The target is 5-carboxymethyl-2-hydroxymuconate isomerase from Gammaproteobacteria.

Target sequence: MPHCIIEYSATITESLPVEQLMHAVYKGANQSELFAAADIKVRACAYDEFYLPGAEHVFIHVNLKILSGRDLSQRKVLSDSVSNQLERLGIENAAITVEVTKIEKESYVKKITSVA

Starting nanobody, numbered sequentially along the chain: QVQLVESGGGLVQAGGSLRLSCAASGLTSRIYEMGWFRQAPGKEREFVAAIDDDGVTKYADSVKGRFTISRDNSKNTQYLQMNSLKPEDTAVYYCAALILLRGRGRVFQWYWGQGTQVTVSS

A model of the two together, with the target as the first chain:
Amino acid sequence: MPHCIIEYSATITESLPVEQLMHAVYKGANQSELFAAADIKVRACAYDEFYLPGAEHVFIHVNLKILSGRDLSQRKVLSDSVSNQLERLGIENAAITVEVTKIEKESYVKKITSVA
Amino acid sequence: QVQLVESGGGLVQAGGSLRLSCAASGLTSRIYEMGWFRQAPGKEREFVAAIDDDGVTKYADSVKGRFTISRDNSKNTQYLQMNSLKPEDTAVYYCAALILLRGRGRVFQWYWGQGTQVTVSS
Repeated sequence: MPHCIIEYSATITESLPVEQLMHAVYKGANQSELFAAADIKVRACAYDEFYLPGAEHVFIHVNLKILSGRDLSQRKVLSDSVSNQLERLGIENAAITVEVTKIEKESYVKKITSVA
Repeated sequence: QVQLVESGGGLVQAGGSLRLSCAASGLTSRIYEMGWFRQAPGKEREFVAAIDDDGVTKYADSVKGRFTISRDNSKNTQYLQMNSLKPEDTAVYYCAALILLRGRGRVFQWYWGQGTQVTVSS
């Protein structure tokens, strides 16, 4: 069920294909062992305009939206797993941040339309 | 167009073994993840095993130690070795592959085979 939303500095794709960002986030979420592999959803949005402090030249921010019911320890394992996969990409001067957002299970709806 | 074709299913006695194969064709890019799912009558499709492009494997708890997934990237083929089969392993087994689609953007999509029946008699 997780929706993994990536926001990132557009200039990153000058040296790293966006599919590598998306796949790193997928692998991190999958390796947390909280989800079935085929339930992990990933999407990415590039930002052309941004301001970063100090020596940070680029950013990658991931919001992992997951159904309620996981405790803090499970959520921390998830965010650590994703951040570790992003760090392995070797992007210089990058601010990597990962947050976990709880989706209220009782009001969440998923429907799959059939192929006609 | 991408097609996944399973083979190797059948009827087997409890404690026996089967080897499932899945060959992919029609690829325009590489396969990032390969896996197997299964669905028993009246139940939801469940994860069985997966192997990523680095060869890292993952298994459902119910099959750990009994099933082994592998892949041959030169043939775009994956295999599921199923040992010590139990009646509860009876299901339709679906091959799955995570493939990158390139167009206006980059989209990862799971492709599915039509399934192969595995029946384990007691």

All structures here are computed, and every effect on binding is a judgment drawn from a predicted interface, not a measurement.

What happens if the nanobody's glutamate 33 goes to isoleucine in CDR1, and aspartate 53 to histidine in CDR2? Computed binding goes down. Glu33 lies against the target's Tyr26 and hydrogen-bonds to it, while Asp53 only grazes the target's His23 and Lys27. The mutant has no reliable placement, so we cannot see its contacts. Losing acidic groups near a lysine may matter, but the starting design remains the reference either way.

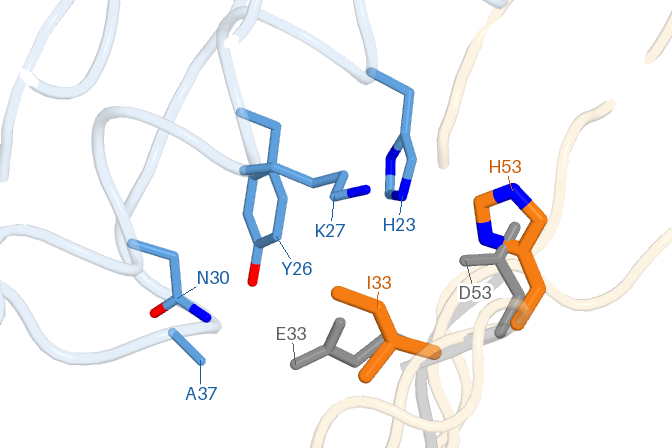
Glutamate 33 to isoleucine and aspartate 53 to histidine, with old side chains gray, new ones orange, and target residues, including His23, Tyr26 and Lys27, blue. Dashes in these pictures mark polar contacts in a single prediction; some don't hold up in repeat predictions, and the text doesn't count them.

How about valine 56 to serine with lysine 58 to arginine, both in CDR2? This pair is expected to enhance affinity. Val56 has no steady contact, and serine just brushes the target's Gln31. Lys58 hydrogen-bonds to the target's Asn30 and the backbone of Asn30 and Phe35. Arginine bonds to Asn30 and the backbone of the target's Glu33 and Phe35, and also rests against that glutamate. Its broad guanidinium group plausibly suits a loop with exposed carbonyls, though the mutations are not tested separately. The binder's Asp52 also gains a hydrogen bond to His23 and packing against Lys27. This mutant becomes the reference.

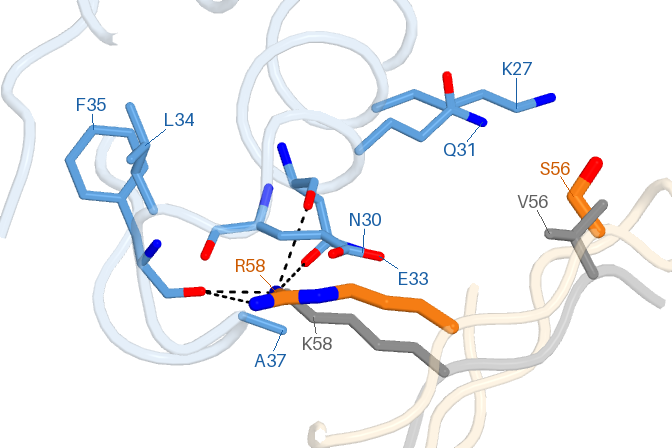
Valine 56 to serine and lysine 58 to arginine, by target Asn30, Gln31, Glu33 and Phe35.

Suppose we take aspartate 53 to glutamine and arginine 58 to serine? Predicted affinity falls, and the model finds no dependable pose. Asp53 only skims the target's His23, so the more evident loss is at 58, where serine is probably too short to reach the loop backbone that arginine holds.

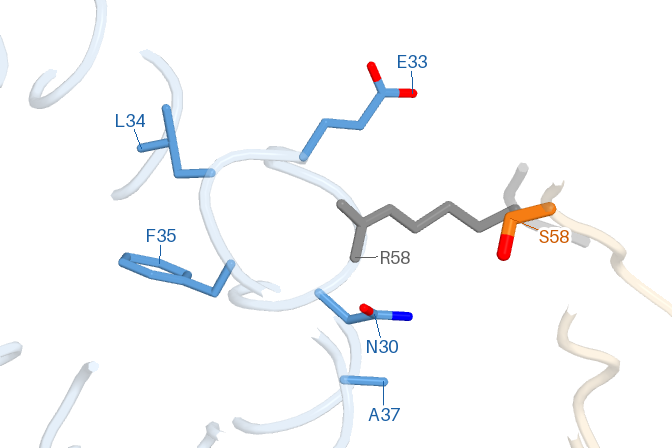
Arginine 58 to serine, near target Asn30, Glu33 and Phe35.

What do tyrosine 32 to asparagine in CDR1 and phenylalanine 108 to tyrosine in CDR3 do? Computed binding drops sharply. In the reference, Tyr32 leans on the target's His23, and Phe108 on Glu19 and Met22, all along one helix. The mutant cannot be placed with confidence. Asparagine gives up an aromatic face and tyrosine brings a hydroxyl toward a methionine, and either could be costly.

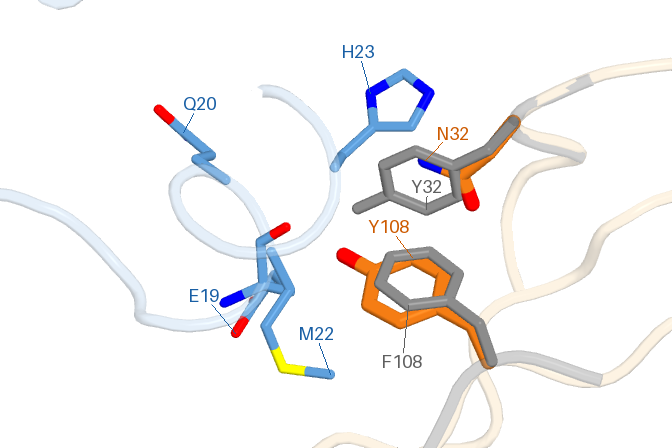
Tyrosine 32 to asparagine and phenylalanine 108 to tyrosine, laid onto the reference pose by target Glu19, Met22 and His23.

And tyrosine 32 to leucine, with tryptophan 110 to glutamate in CDR3? The pair is expected to reduce affinity greatly, and its docking is uncertain. Leucine removes the ring that meets the target's His23. Trp110 covers the target's Tyr26, Ala37 and Ala38, a largely nonpolar patch where a carboxylate would probably shed water without finding an opposite charge.

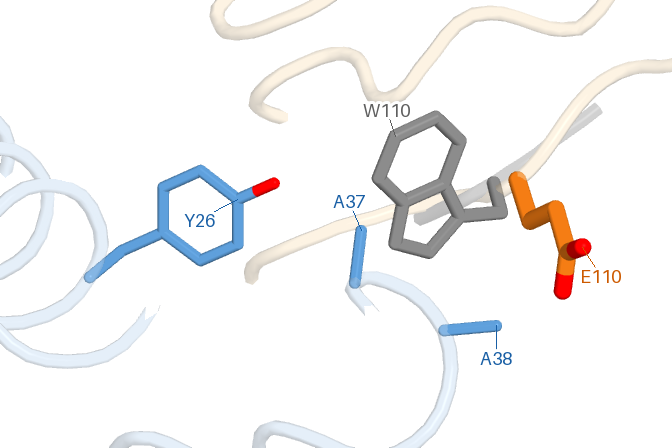
Tryptophan 110 to glutamate, facing target Tyr26, Ala37 and Ala38.

What if aspartate 53 and arginine 58 both go to tyrosine? Computed binding goes far down, with no trustworthy pose to inspect. Position 53 trades a light touch on the target's His23 for a bulky ring. At 58, a lone hydroxyl on a rigid ring seems unlikely to reproduce arginine's hydrogen bonds to Asn30 and the neighboring loop. The reference stands.

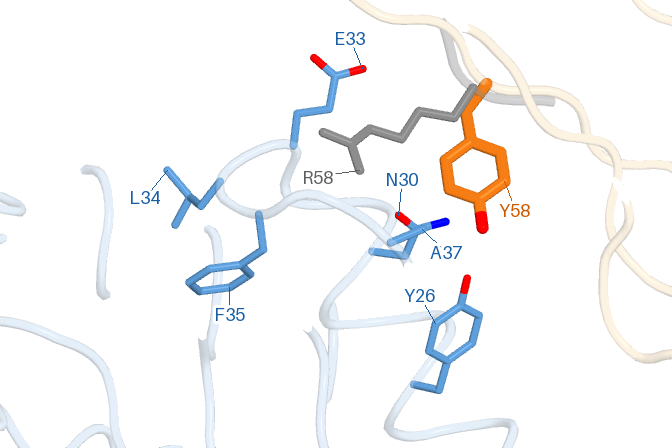
Arginine 58 to tyrosine, laid onto the reference pose near target Asn30, Glu33 and Phe35.

Where does aspartate 52 to tyrosine in CDR2, with tryptophan 110 to phenylalanine, leave us? With much weaker predicted binding. Asp52 hydrogen-bonds to the target's His23 and sits against Lys27, where tyrosine may be too large. Phenylalanine keeps 110 aromatic but offers less surface to Tyr26, Ala37 and Ala38. No convincing complex emerges to tell these possibilities apart.

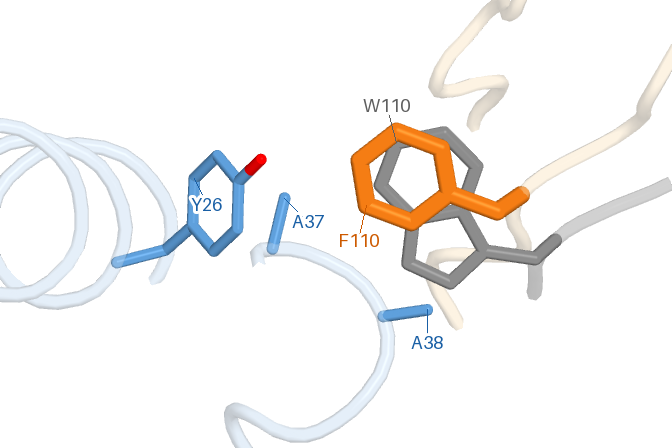
Tryptophan 110 to phenylalanine, beside target Tyr26, Ala37 and Ala38.

How does tyrosine 32 to phenylalanine fare alongside aspartate 54 to tyrosine in CDR2? A large loss of affinity is expected, and the pose is unresolved. Phenylalanine retains a ring that could still meet the target's His23. Tyrosine, however, cannot make Asp54's salt bridge to the target's Lys27. That makes 54 the likelier culprit, though the missing hydroxyl at 32 is not cleared.

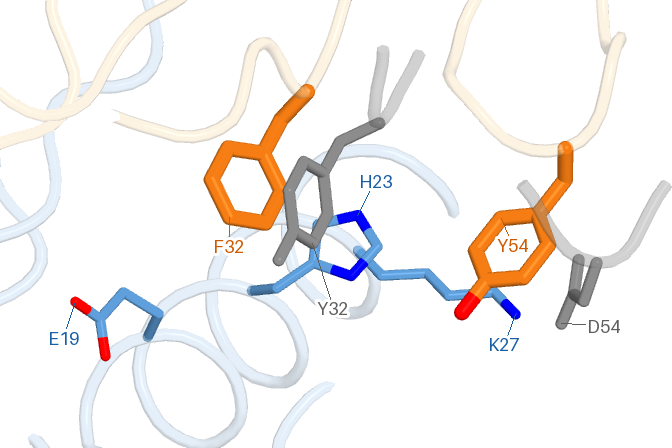
Tyrosine 32 to phenylalanine and aspartate 54 to tyrosine, with target Glu19, His23 and Lys27.

Within CDR3, what comes of arginine 106 to proline and phenylalanine 108 to tyrosine? Computed binding falls steeply. Arg106 lies along the target's Val18 and Glu19 and forms a salt bridge with the latter. Proline has neither that reach nor that charge, and it constrains the backbone. Tyrosine at 108 again adds polarity near the target's Met22, and again appears in a mutant the model cannot settle.

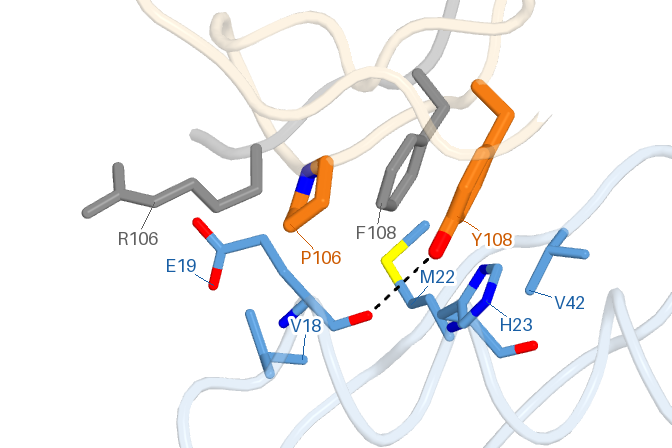
Arginine 106 to proline and phenylalanine 108 to tyrosine, near target Val18, Glu19 and Met22.

What about arginine 106 to threonine and phenylalanine 108 to asparagine? These are expected to reduce affinity markedly, and no clear binding mode appears. Both original residues press on the target's Glu19, with Arg106 extending to Val18 and Phe108 to Met22. Small polar replacements presumably leave this end of the helix poorly covered and give up the charge pair too.

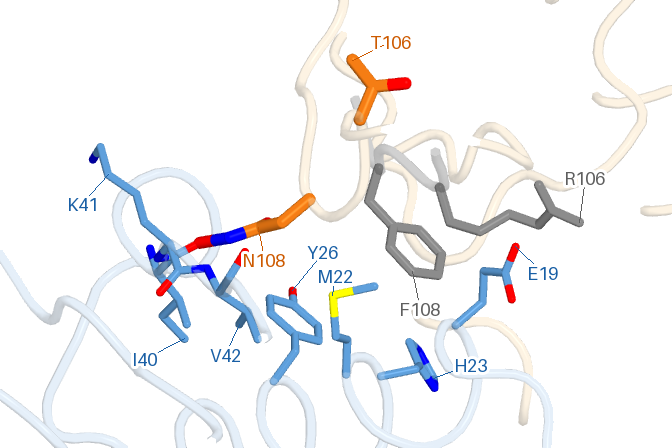
Arginine 106 to threonine and phenylalanine 108 to asparagine, by target Glu19, Met22 and His23.

Now serine 56 to phenylalanine with arginine 106 to lysine: which way does it go? Computed binding goes down. Phe56 packs against the target's Gln31 and Glu33, but Lys106 makes no lasting contact, suggesting that positive charge alone cannot replace arginine. Other contacts shift as well. The binder's Asp52 leaves His23 and Lys27 to hydrogen-bond with Gln31, Asp53 pairs with Lys27, and Asp54 pairs with the target's Arg88. The binder's Glu33 stops packing on Tyr26. The new contacts apparently fail to repay the losses, and we keep the reference.

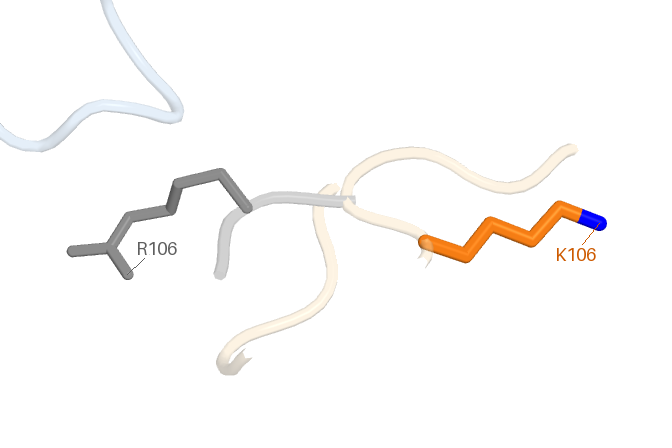
Arginine 106 to lysine, with the old binder laid onto the new pose and no target residue close enough to draw.

What follows from leucine 98 to tryptophan and arginine 106 to alanine, both in CDR3? Predicted affinity is much lower, and the nanobody's position is in doubt. Leu98 rests on the target's Tyr26, which Trp110 also touches, so another indole may crowd the site. Alanine meanwhile cannot supply Arg106's salt bridge to Glu19.

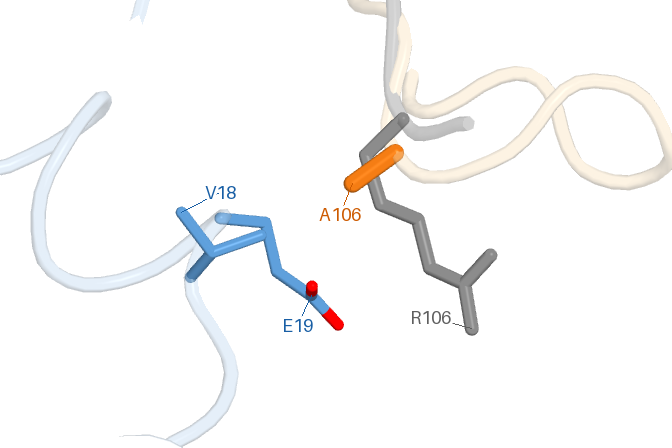
Arginine 106 to alanine, opposite target Val18 and Glu19.

Do aspartate 53 to alanine and serine 56 to asparagine make a difference? Yes, computed binding goes down a long way, with no credible pose. Asp53 and Ser56 make only glancing contact with the target's His23 and Gln31, respectively, so the contacts do not explain a loss this large.

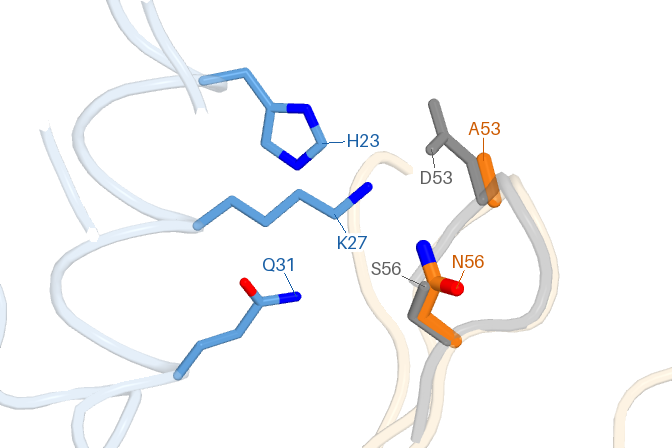
Aspartate 53 to alanine and serine 56 to asparagine, laid onto the reference pose near target His23, Lys27 and Gln31.

What if aspartate 54 goes to tyrosine, along with leucine 100 to tyrosine in CDR3? This is expected to reduce affinity substantially, and the placement is unreliable. Leu100 nestles against the target's Glu19, where a larger ring may not fit. Asp54's salt bridge to Lys27 is again forfeited. Both mutants with Tyr54 fare alike, which points toward that charge pair without isolating it.

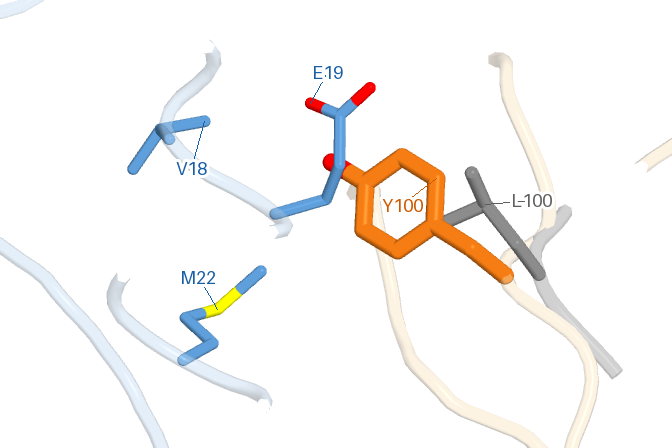
Leucine 100 to tyrosine, near target Val18, Glu19 and Met22.

And the binder's glutamate 33 to alanine, with serine 56 to tryptophan? Computed binding goes up strongly. Ala33 gives up glutamate's hydrogen bonds to the target's Tyr26 and Asn30 but still packs on Tyr26. Where serine only brushed Gln31, Trp56 lies across Asn30 and Gln31. The binder's framework Phe47 now meets the target's Ala36, and His23 exchanges its hydrogen bond with Asp52 for bonds with Asp53 and the backbone of Tyr32.

Perhaps removing a partly buried charge lets the surfaces settle together while the indole adds coverage. Isoleucine at 33 also removed the charge, in a mutant that lost ground, so small size may matter too. Neither mutation can claim sole credit, and both carry into the new reference.

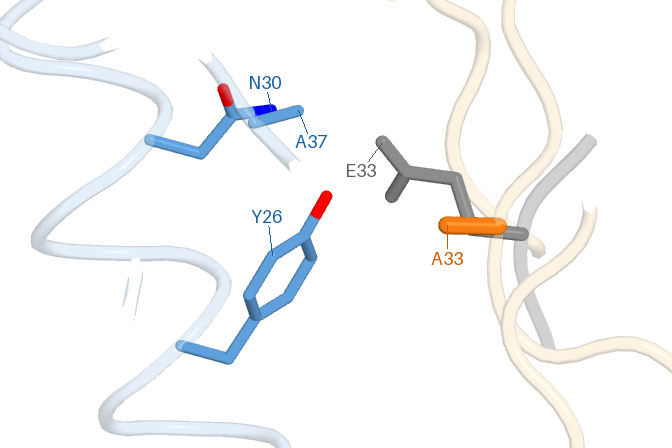
Glutamate 33 to alanine, facing target Tyr26, Asn30 and Ala37.

What happens with tryptophan 56 to valine and arginine 58 to lysine, the starting residues at those positions? A large drop in affinity is expected. Valine touches the target's Gln31 but not Asn30. Lysine hydrogen-bonds to Asn30 and the Phe35 backbone but loses arginine's hold on the target's Glu33. The binder's Asp52 gains a bond to Gln31, while Ala33 comes away from Tyr26. So Ala33 alone does not sustain the predicted gain, and Trp56, Arg58 or both contribute. We retain them.

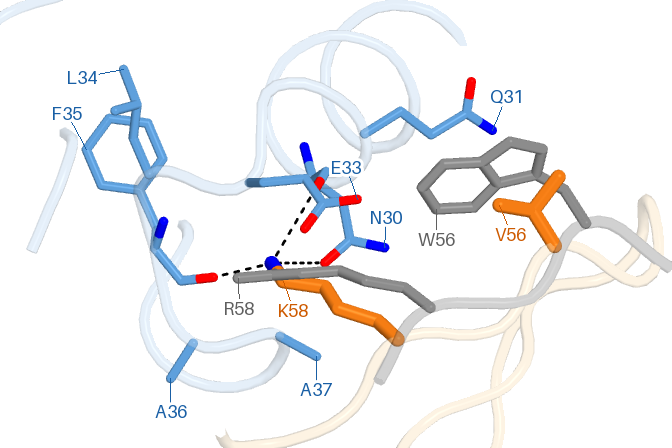
Tryptophan 56 to valine and arginine 58 to lysine, by target Asn30, Gln31, Glu33 and Phe35.

How do alanine 33 to proline and arginine 106 to leucine turn out? Computed binding goes down heavily, leaving no well-defined complex. Ala33 sits against the target's Tyr26, and proline could distort the backbone there. Leucine might still reach Val18, but it cannot form Arg106's salt bridge to Glu19.

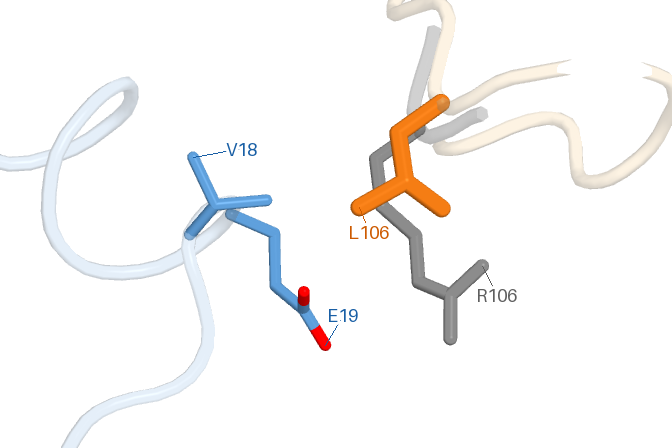
Arginine 106 to leucine, next to target Val18 and Glu19.

The best design overall differs from the start by glutamate 33 to alanine, valine 56 to tryptophan and lysine 58 to arginine. Its predicted binding is far better, and its interface is modelled with moderate confidence.

Final sequence: QVQLVESGGGLVQAGGSLRLSCAASGLTSRIYAMGWFRQAPGKEREFVAAIDDDGWTRYADSVKGRFTISRDNSKNTQYLQMNSLKPEDTAVYYCAALILLRGRGRVFQWYWGQGTQVTVSS

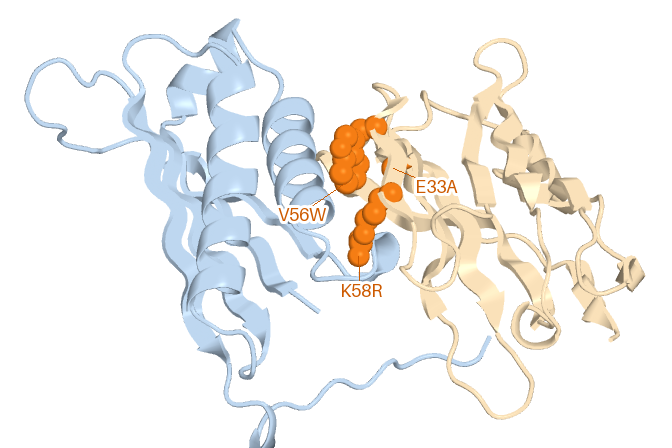
The whole final complex, with the target pale blue, the binder pale orange, and side chains that differ from the start as orange spheres.

So what does this target want from a binder? The predictions favor matching charges along its helix: Arg102 and Arg106 for the target's Glu19, and Asp53 and Asp54 for its Lys27. Between these, they favor the binder's Leu100 and Phe108 against Glu19, with Phe108 reaching Met22, and Tyr32 against His23. The target's Tyr26, Ala36, Ala37 and Ala38 take nonpolar partners: a small Ala33, Leu98 and a broad Trp110, backed by framework Phe37, Phe47 and Trp112. At the helix's far end, the preferred pairing is tryptophan at 56 over the target's Asn30 and Gln31, with arginine at 58 bonding to the following loop.

The same predictions argue against replacing Arg106 or Arg58, even with lysine, and against neutralizing the CDR2 aspartates, altering the aromatics at 32, 108 and 110, or enlarging the leucines at 98 and 100. Because the mutations come in pairs, and many mutants lack a reliable pose, these preferences are firmer for the combinations than for any single position.